# Fitting a minibinder to peptide deformylase

How does a small helical protein grip a site that mixes exposed loop backbone, nonpolar side chains and charged groups? Burying nonpolar surface is favorable, but each polar group stripped of water needs a new partner. Our target is peptide deformylase from *Thermus thermophilus*, the enzyme that removes the formyl group from newly made proteins.

Target sequence: MVYPIRLYGDPVLRRKARPVEDFSGIKRLAEDMLETMFEAKGVGLAAPQIGLSQRLFVAVEYADEPEGEEERPLRELVRRVYVVANPVITYREGLVEGTEGCLSLPGLYSEEVPRAERIRVEYQDEEGRGRVLELEGYMARVFQHEIDHLDGILFFERLPKPKREAFLEANRAELVRFQKEARALLKELSQG

Starting binder, 88 residues: MFSPGFFRRSIRIQKELKDILKNPEISEETRAIIEEVLYVLFRDTRRLYRALKRLVELYEEEGLDPDIYRQLKRMLRMVRAQVAADDQ

Predicted starting complex, target first:
């Protein structure tokens, strides 16, 4: 099942998501979240982005491809799938800036988003089993981005205040447009 | 987050198309299709496929910049492959 992705302005993106306590449906939900993510050409997707205020996200590692191999669909490039419930970052080291964009802010991005270079995360998988994972580089960035969604934090809020204010001003028209679209989607869903 | 390969290519296309919109000499039809591509580039893959196909056809007719034409065709191939996979 493919869910509509919630846009900036939907209140669900600003809530602190609730812990996952009942795992009986999580495998099915994660499969739907992965399908939704692949259709949107994502590397990660958090449950609030599909309107579910739960501490759950999915992410993948894609194989590296040489330039010019853009004809292969993303699903065929997957090396590893992560289903991550109730994550807690227990250790952070380093600080690096990098490029981030969000499926909930289509077309907006920043090249200066600061993240820890290395993290240790404790979480539960789709069956509720405890896992410990140490990540660095790009996947550490992805996990930090998706965990922020569970706390109602969007990537531009990680920018230092002057840069965050500049981002908001530069993108004001698009952000207003997203808010209007978010309200329209909520109205449509309540009528359905 | 968006996948890194798609995201990097899409940002490049976005910047180049926005620059083209600054040129007052492009036709109204070309302008409208570019605006549609920009709107759907990070949203709807099927609409993007249709808009890109249309834009590539218009660029062939108008003989515009070969570099952007090549980039648009590359994106069109990728999006076509994605749509085909989603249909399976």
């Amino acid at each position: 099942m493919v869910y509509p992705i919630r846009l900036y302005g939907d209140p669900v993106l600003r809530r602190k998501a609730r812990p996952v306590e009942d795992f009986s449906g999580i495998k099915r939900l994660a499969e739907d979240m992965l399908e939704t993510m692949f259709e949107a050409k994502g590397v990660g997707l958090a449950a609030p982005q599909i309107g579910l205020s739960q501490r759950l996200f999915v992410a993948v590692e894609y194989a590296d491809e040489p330039e010019g191999e853009e004809e292969r669909p993303l699903r065929e490039l997957v090396r590893r799938v992560y289903v991550v419930a109730n994550p807690v970052i227990t250790y952070r080291e380093g600080l690096v800036e990098g490029t981030e964009g969000c499926l909930s802010l289509p077309g907006l991005y920043s090249e200066e988003v600061p993240r820890a270079e290395r993290i240790r995360v404790e979480y539960q998988d789709e069956e509720g089993r405890g896992r410990v994972l140490e990540l660095e580089g790009y996947m550490a960035r992805v996990f930090q981005h998706e965990i922020d969604h569970l706390d109602g934090i969007l990537f531009f809020e990680r920018l230092p205040k002057p840069k965050r204010e500049a981002f908001l001003e530069a993108n004001r028209a698009e952000l207003v447009r997203f808010q209007k679209e978010a309200r329209a989607l909520l109205k449509e869903l309540s009528q359905g | 987050m968006f996948s890194p390969g798609f995201f990097r290519r899409s940002i490049r296309i976005q910047k180049e198309l926005k620059d083209i919109l600054k040129n007052p000499e492009i036709s109204e039809e070309t302008r409208a299709i570019i605006e549609e591509v920009l709107y759907v580039l990070f949203r709807d893959t099927r609409r993007l496929y249709r808009a890109l196909k249309r834009l590539v056809e218009l660029y062939e007719e108008e003989g515009l910049d070969p570099d952007i034409y090549r980039q648009l065709k590359r994106m069109l191939r990728m999006v076509r492959a994605q749509v085909a996979a989603d249909d399976q």

All structures and outcomes here are predictions from a structural model, plausible but unverified by experiment.

## Design 1

Problem: What do p.Thr45Ser in helix 3 and p.Met78Gln in helix 4 do to the starting binder?

Solution: They are predicted to strengthen binding, and this design becomes the current lead. Binder Thr45 hydrogen-bonds to target Lys41 and the Glu39 backbone, whereas serine only grazes Lys41. Either residue at binder position 78 just brushes target Glu71.

Elsewhere, binder Tyr39 settles against target Arg177 and Glu181, binder Gln82 meets target Lys41, and binder Asp86 no longer sits near the like charge of target Glu39. These adjustments may outweigh the lost bonds, though neither mutation can be credited alone.

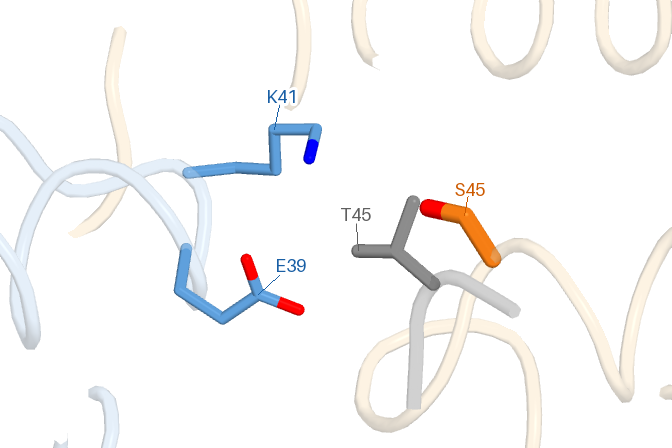
The p.Thr45Ser site with target Glu39 and Lys41, showing the old side chain in gray, the new in orange and target residues in blue. Each close-up shows one of several predicted models, with close polar atoms joined by dashes; the text goes by what most predictions agree on, which may be fewer bonds.

## Design 2

Problem: How does the current lead respond to p.Phe6Asp and p.Lys15Tyr in helix 1, with p.Tyr39Lys in helix 2?

Solution: Predicted affinity is far lower, so the mutations are dropped. In the current lead, binder Phe6 rests on target Lys41, binder Lys15 skims target Tyr109 and Glu111, and binder Tyr39 hydrogen-bonds to target Glu181. The mutant cannot be placed reliably, so its contacts are unknown. Losing two aromatic packing surfaces is a plausible cause.

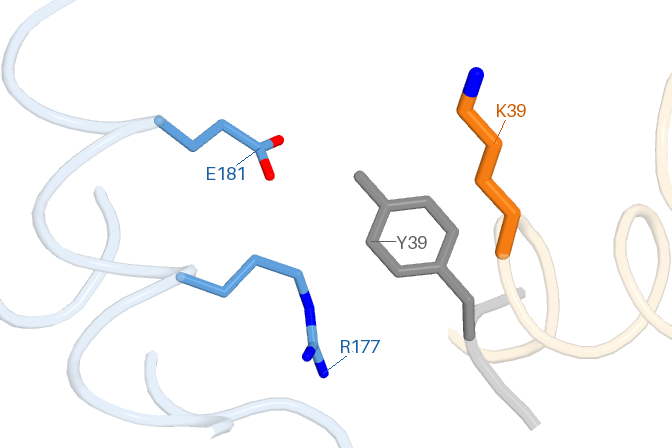
The p.Tyr39Lys site with target Arg177 and Glu181.

## Design 3

Problem: What happens when the binder's N-terminal loop takes p.Met1Ile and p.Phe2Ile?

Solution: The design is far inferior by the score and is discarded. Binder Ile1 keeps the backbone hydrogen bonds to target Val43, Gly44 and Glu146 but loses methionine's contact with Tyr138. Binder Ile2 lies against target Gly101 and Tyr109, leaving Cys102 and Leu103, where phenylalanine sits. The pose shifts, and binder Ser3 loses its bonds to target Lys41. Branching close to the backbone may fit poorly here.

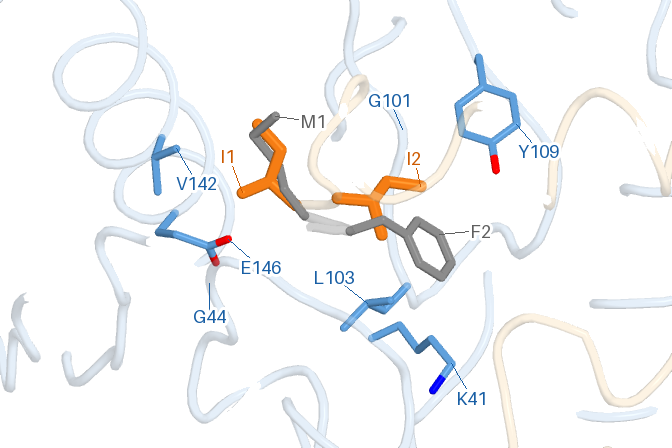
Mutations p.Met1Ile and p.Phe2Ile amid target residues including Gly44, Gly101, Leu103 and Tyr109.

## Design 4

Problem: What should we expect from two leucines in helix 1, p.Phe7Leu and p.Glu16Leu?

Solution: The predicted effect is positive, giving a new current lead. Binder Leu7 retains target Glu100 and Gly101 but gives up the ring's contacts with Thr99 and Tyr109. Binder position 16 has no lasting contact either way. Meanwhile, binder Met1 gains target Val43 and Arg141, and binder Phe2 forms a backbone hydrogen bond with target Gly101. The N-terminus may be seating more snugly, but the two mutations are not separated.

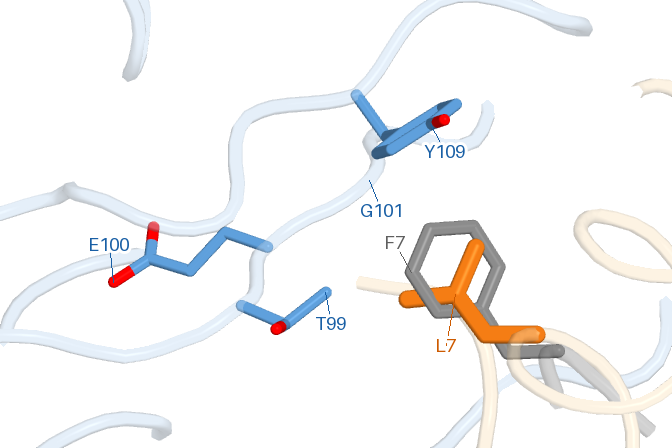
Mutation p.Phe7Leu beside target Thr99, Glu100, Gly101 and Tyr109.

## Design 5

Problem: What follows from p.Ser10Asn, p.Glu60Lys and p.Arg70Glu, in helices 1, 3 and 4?

Solution: Predicted affinity is about the same, and the current lead stays. None of these positions steadily touches the target, before or after. A new salt bridge from binder Arg8 to target Glu65 brings no evident net benefit.

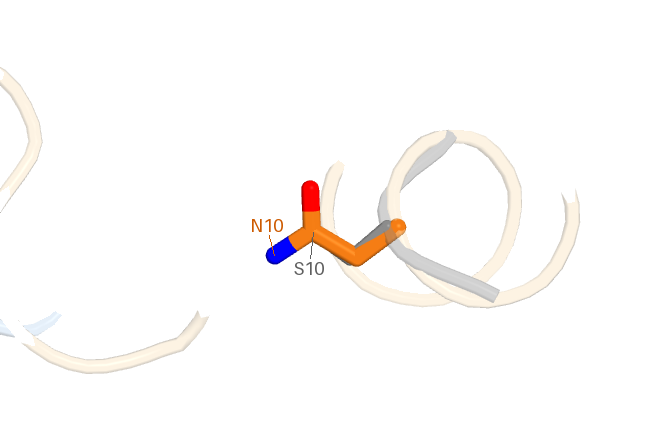
Mutation p.Ser10Asn, with no target residue near enough to draw.

## Design 6

Problem: How do p.Thr30Ile in helix 2 and p.Tyr49Leu in helix 3 fare?

Solution: They are predicted to be harmless, but offer no gain and are not kept. Old and new side chains alike lack stable target contacts, which probably explains the tolerance.

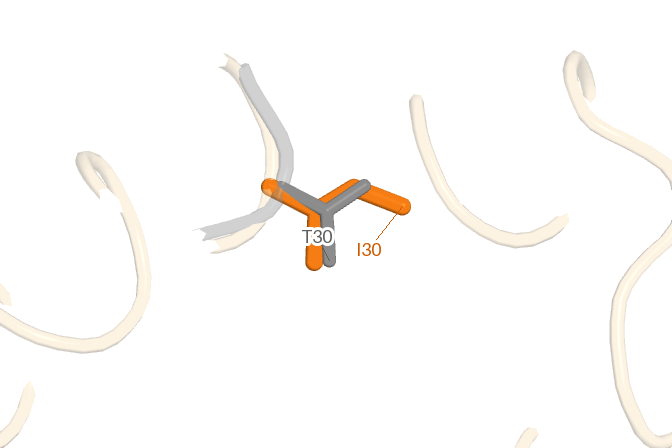
Mutation p.Thr30Ile, with no target residue within drawing range.

## Design 7

Problem: Suppose helix 2 and the following loop receive p.Tyr39His, p.Phe42Thr and p.Arg43His. What then?

Solution: The predicted effect is strongly negative, and the current lead stands. Binder His39 hydrogen-bonds to target Glu174 and Arg177 instead of Glu181. Binder His43 still touches target Pro106 but lacks arginine's salt bridge to Glu181. Binder Thr42 bonds to the target Gly107 backbone while losing phenylalanine's contact with Pro106. Histidine is shorter than either residue it replaces and mostly uncharged, so the new bonds may be poor compensation for releasing target Glu181.

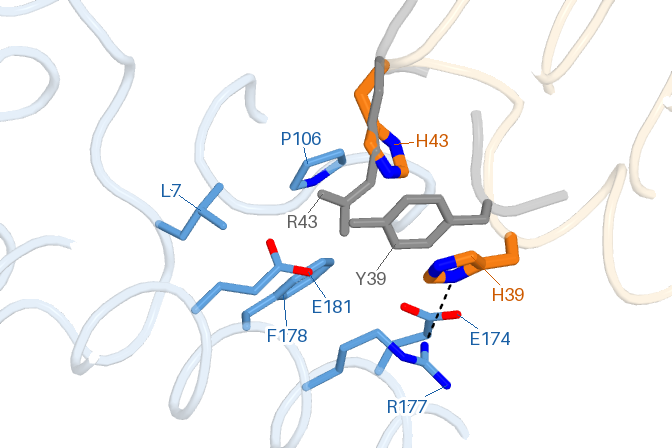
Mutations p.Tyr39His and p.Arg43His near target Pro106, Glu174, Arg177 and Glu181.

## Design 8

Problem: Where do p.Leu58Val in helix 3, and p.Arg70Glu and p.Met75Ser in helix 4, leave us?

Solution: This design is slightly superior by the score and becomes the current lead. None of the three positions holds a steady target contact in either form, so the contacts do not explain the gain.

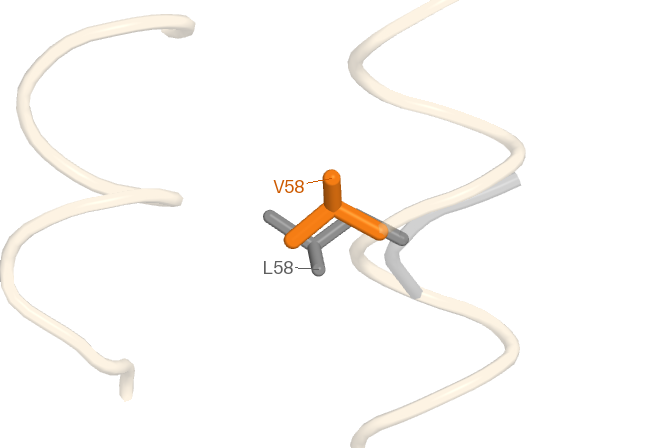
Mutation p.Leu58Val, too distant for any target residue to be drawn.

## Design 9

Problem: What comes of pairing p.Thr30Ile in helix 2 with p.Glu60Lys in helix 3?

Solution: Predicted binding is essentially unchanged, and neither is adopted. Both positions again lack a regular partner on the target. Binder Arg43 gains a salt bridge to target Glu174, while binder Tyr39 loses its packing against target Glu181.

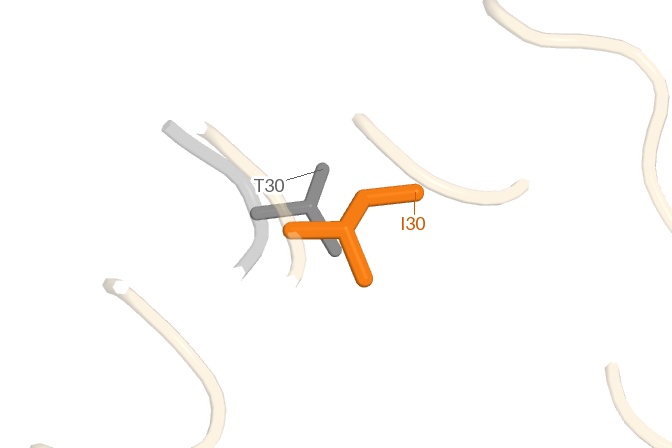
The p.Thr30Ile site, with no target residue close enough to show.

## Design 10

Problem: How about p.Ser3Ala in the N-terminal loop, with p.Glu62Arg in helix 3?

Solution: The design is level by the score, so the current lead remains. Binder Ala3 loses the hydroxyl's bond to the target Lys41 backbone, but keeps the backbone-to-backbone bond and nestles against target Tyr62 and Leu74. The hydroxyl therefore seems dispensable. Binder position 62 makes no persistent contact.

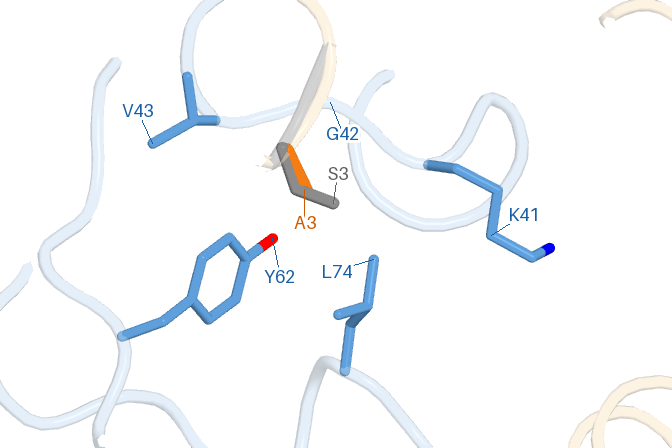
Mutation p.Ser3Ala with target Lys41, Gly42, Val43, Tyr62 and Leu74.

## Design 11

Problem: What is the effect of p.Phe2Tyr, together with p.Lys18Arg in helix 1?

Solution: The predicted effect is neutral, and the pair is left behind. Binder Tyr2 preserves the backbone bond to target Gly101 and the packing against Cys102 and Leu103, though not Pro106. Either aromatic ring appears to serve. Binder position 18 stays off the interface.

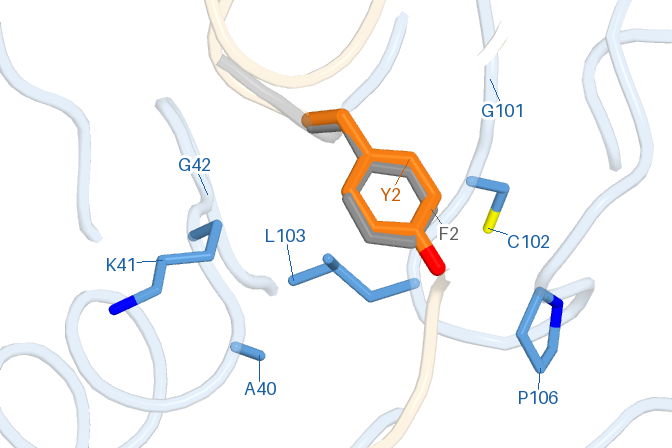
Mutation p.Phe2Tyr near target Gly101, Cys102, Leu103 and Pro106.

## Design 12

Problem: What results from combining p.Met1Val, p.Pro4Trp in helix 1, and p.Tyr39Arg?

Solution: They are predicted to weaken binding greatly and are rejected. Binder Val1 keeps its backbone bonds but no longer reaches target Glu100, Tyr138, Arg141 or Val142. Binder Trp4 touches target Tyr138, as proline does, and adds Thr99 and backbone hydrogen bonds. Binder Arg39 loses tyrosine's hold on target Arg177 and Glu181. An underfilled pocket and that lost hold may both contribute.

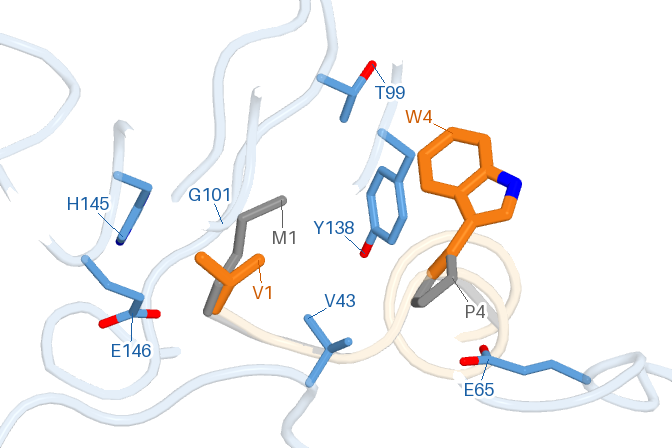
Mutations p.Met1Val and p.Pro4Trp with target Val43, Thr99, Tyr138 and His145.

## Design 13

Problem: And if p.Phe2Tyr comes with p.Lys15Gln in helix 1 and p.Ala85Ser in helix 4?

Solution: Predicted affinity is lower, and the current lead is retained. Binder Lys15, by now salt-bridged to target Glu111, gives way to a glutamine that hydrogen-bonds to target Tyr109. Binder Ser85 keeps alanine's contacts with target Glu71, Arg72 and Pro73. Since binder Tyr2 sits as in design 11, where it is tolerated, the lost charge pair is the likeliest cause, though unproven.

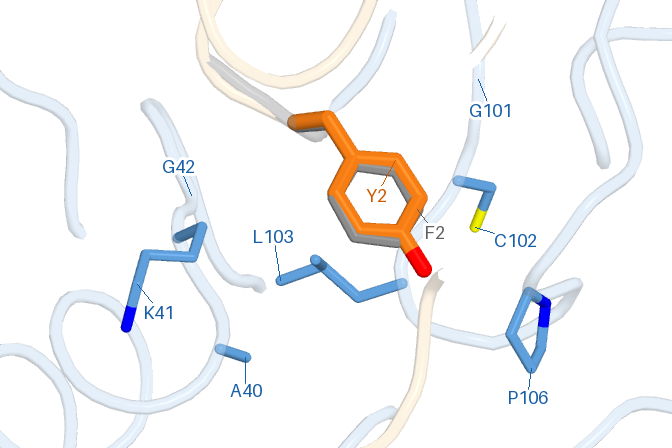
The p.Phe2Tyr site with target Lys41, Gly101, Cys102 and Leu103.

## Design 14

Problem: How does the N-terminal loop take p.Met1Phe, p.Phe2Gln and p.Ser3Leu?

Solution: The set is predicted to be very harmful and is not carried forward. Binder Phe1 touches the same target residues as methionine, and binder Leu3 trades serine's side-chain bond for wider packing. Binder Gln2, however, loses target Cys102, Leu103 and Pro106, and binder Gln14 loses its bond to target Gly107. A polar amide probably replaces the ring poorly, although the bulkier neighbors may share the blame.

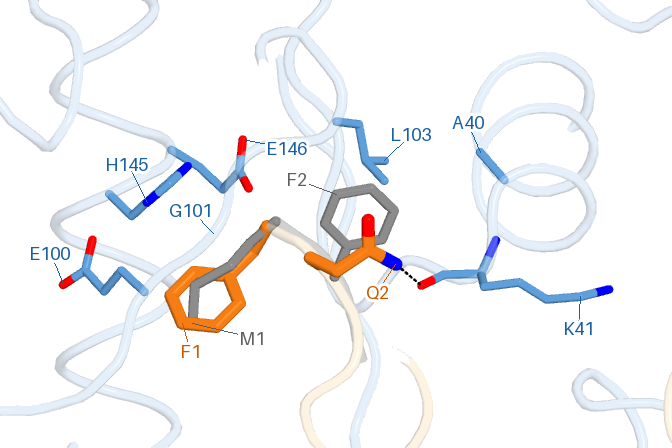
Mutations p.Met1Phe and p.Phe2Gln among target Lys41, Gly101, Leu103 and His145.

## Design 15

Problem: What do the reversions p.Leu7Phe and p.Ser45Thr do?

Solution: Predicted affinity hardly moves, and the current lead holds. Binder Phe7 regains target Thr99 and Tyr109 as the N-terminal contacts gained in design 4 disappear, suggesting a roughly even trade. Binder Thr45, like serine, only grazes target Lys41. This cautions against crediting the earlier gains to these two positions alone.

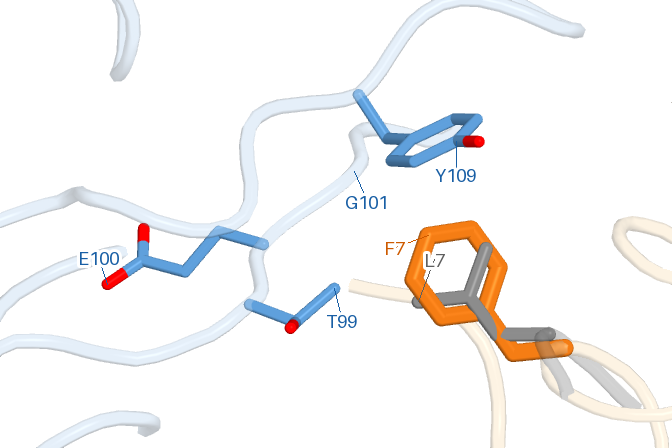
Mutation p.Leu7Phe beside target Thr99, Glu100, Gly101 and Tyr109.

## What this target wants

The best overall is design 8, far superior to the start by the score, with a confidently predicted interface. It carries p.Phe7Leu, p.Glu16Leu, p.Thr45Ser, p.Leu58Val, p.Arg70Glu, p.Met75Ser and p.Met78Gln.

Final sequence: MFSPGFLRRSIRIQKLLKDILKNPEISEETRAIIEEVLYVLFRDSRRLYRALKRLVEVYEEEGLDPDIYEQLKRSLRQVRAQVAADDQ

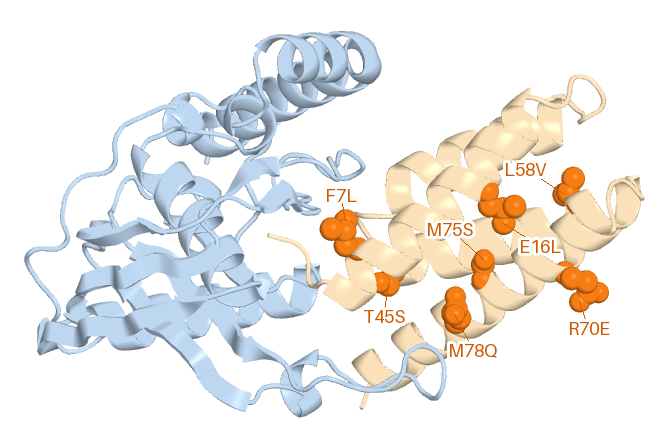
The whole final complex, with the target pale blue, the binder pale orange and side chains that differ from the start as orange spheres.

The predictions favor a binder N-terminus whose backbone pairs with target Lys41, Val43, Gly44 and Gly101. They favor long, unbranched methionine at position 1, an aromatic ring at position 2 against target Cys102 and Leu103, and a small residue at position 3. Binder position 7 accepts leucine or phenylalanine.

Farther out, they favor binder Tyr39 and Arg43 holding target Glu181, binder Phe42 covering target Pro106, and probably a positive charge at binder position 15 for target Glu111. Most changes away from the interface make little predicted difference. Although mutations are always tested in groups, the predictions argue against beta-branched residues at binder positions 1 and 2, and against combinations that replace Phe6, Tyr39 or Phe42 with charged or smaller polar side chains.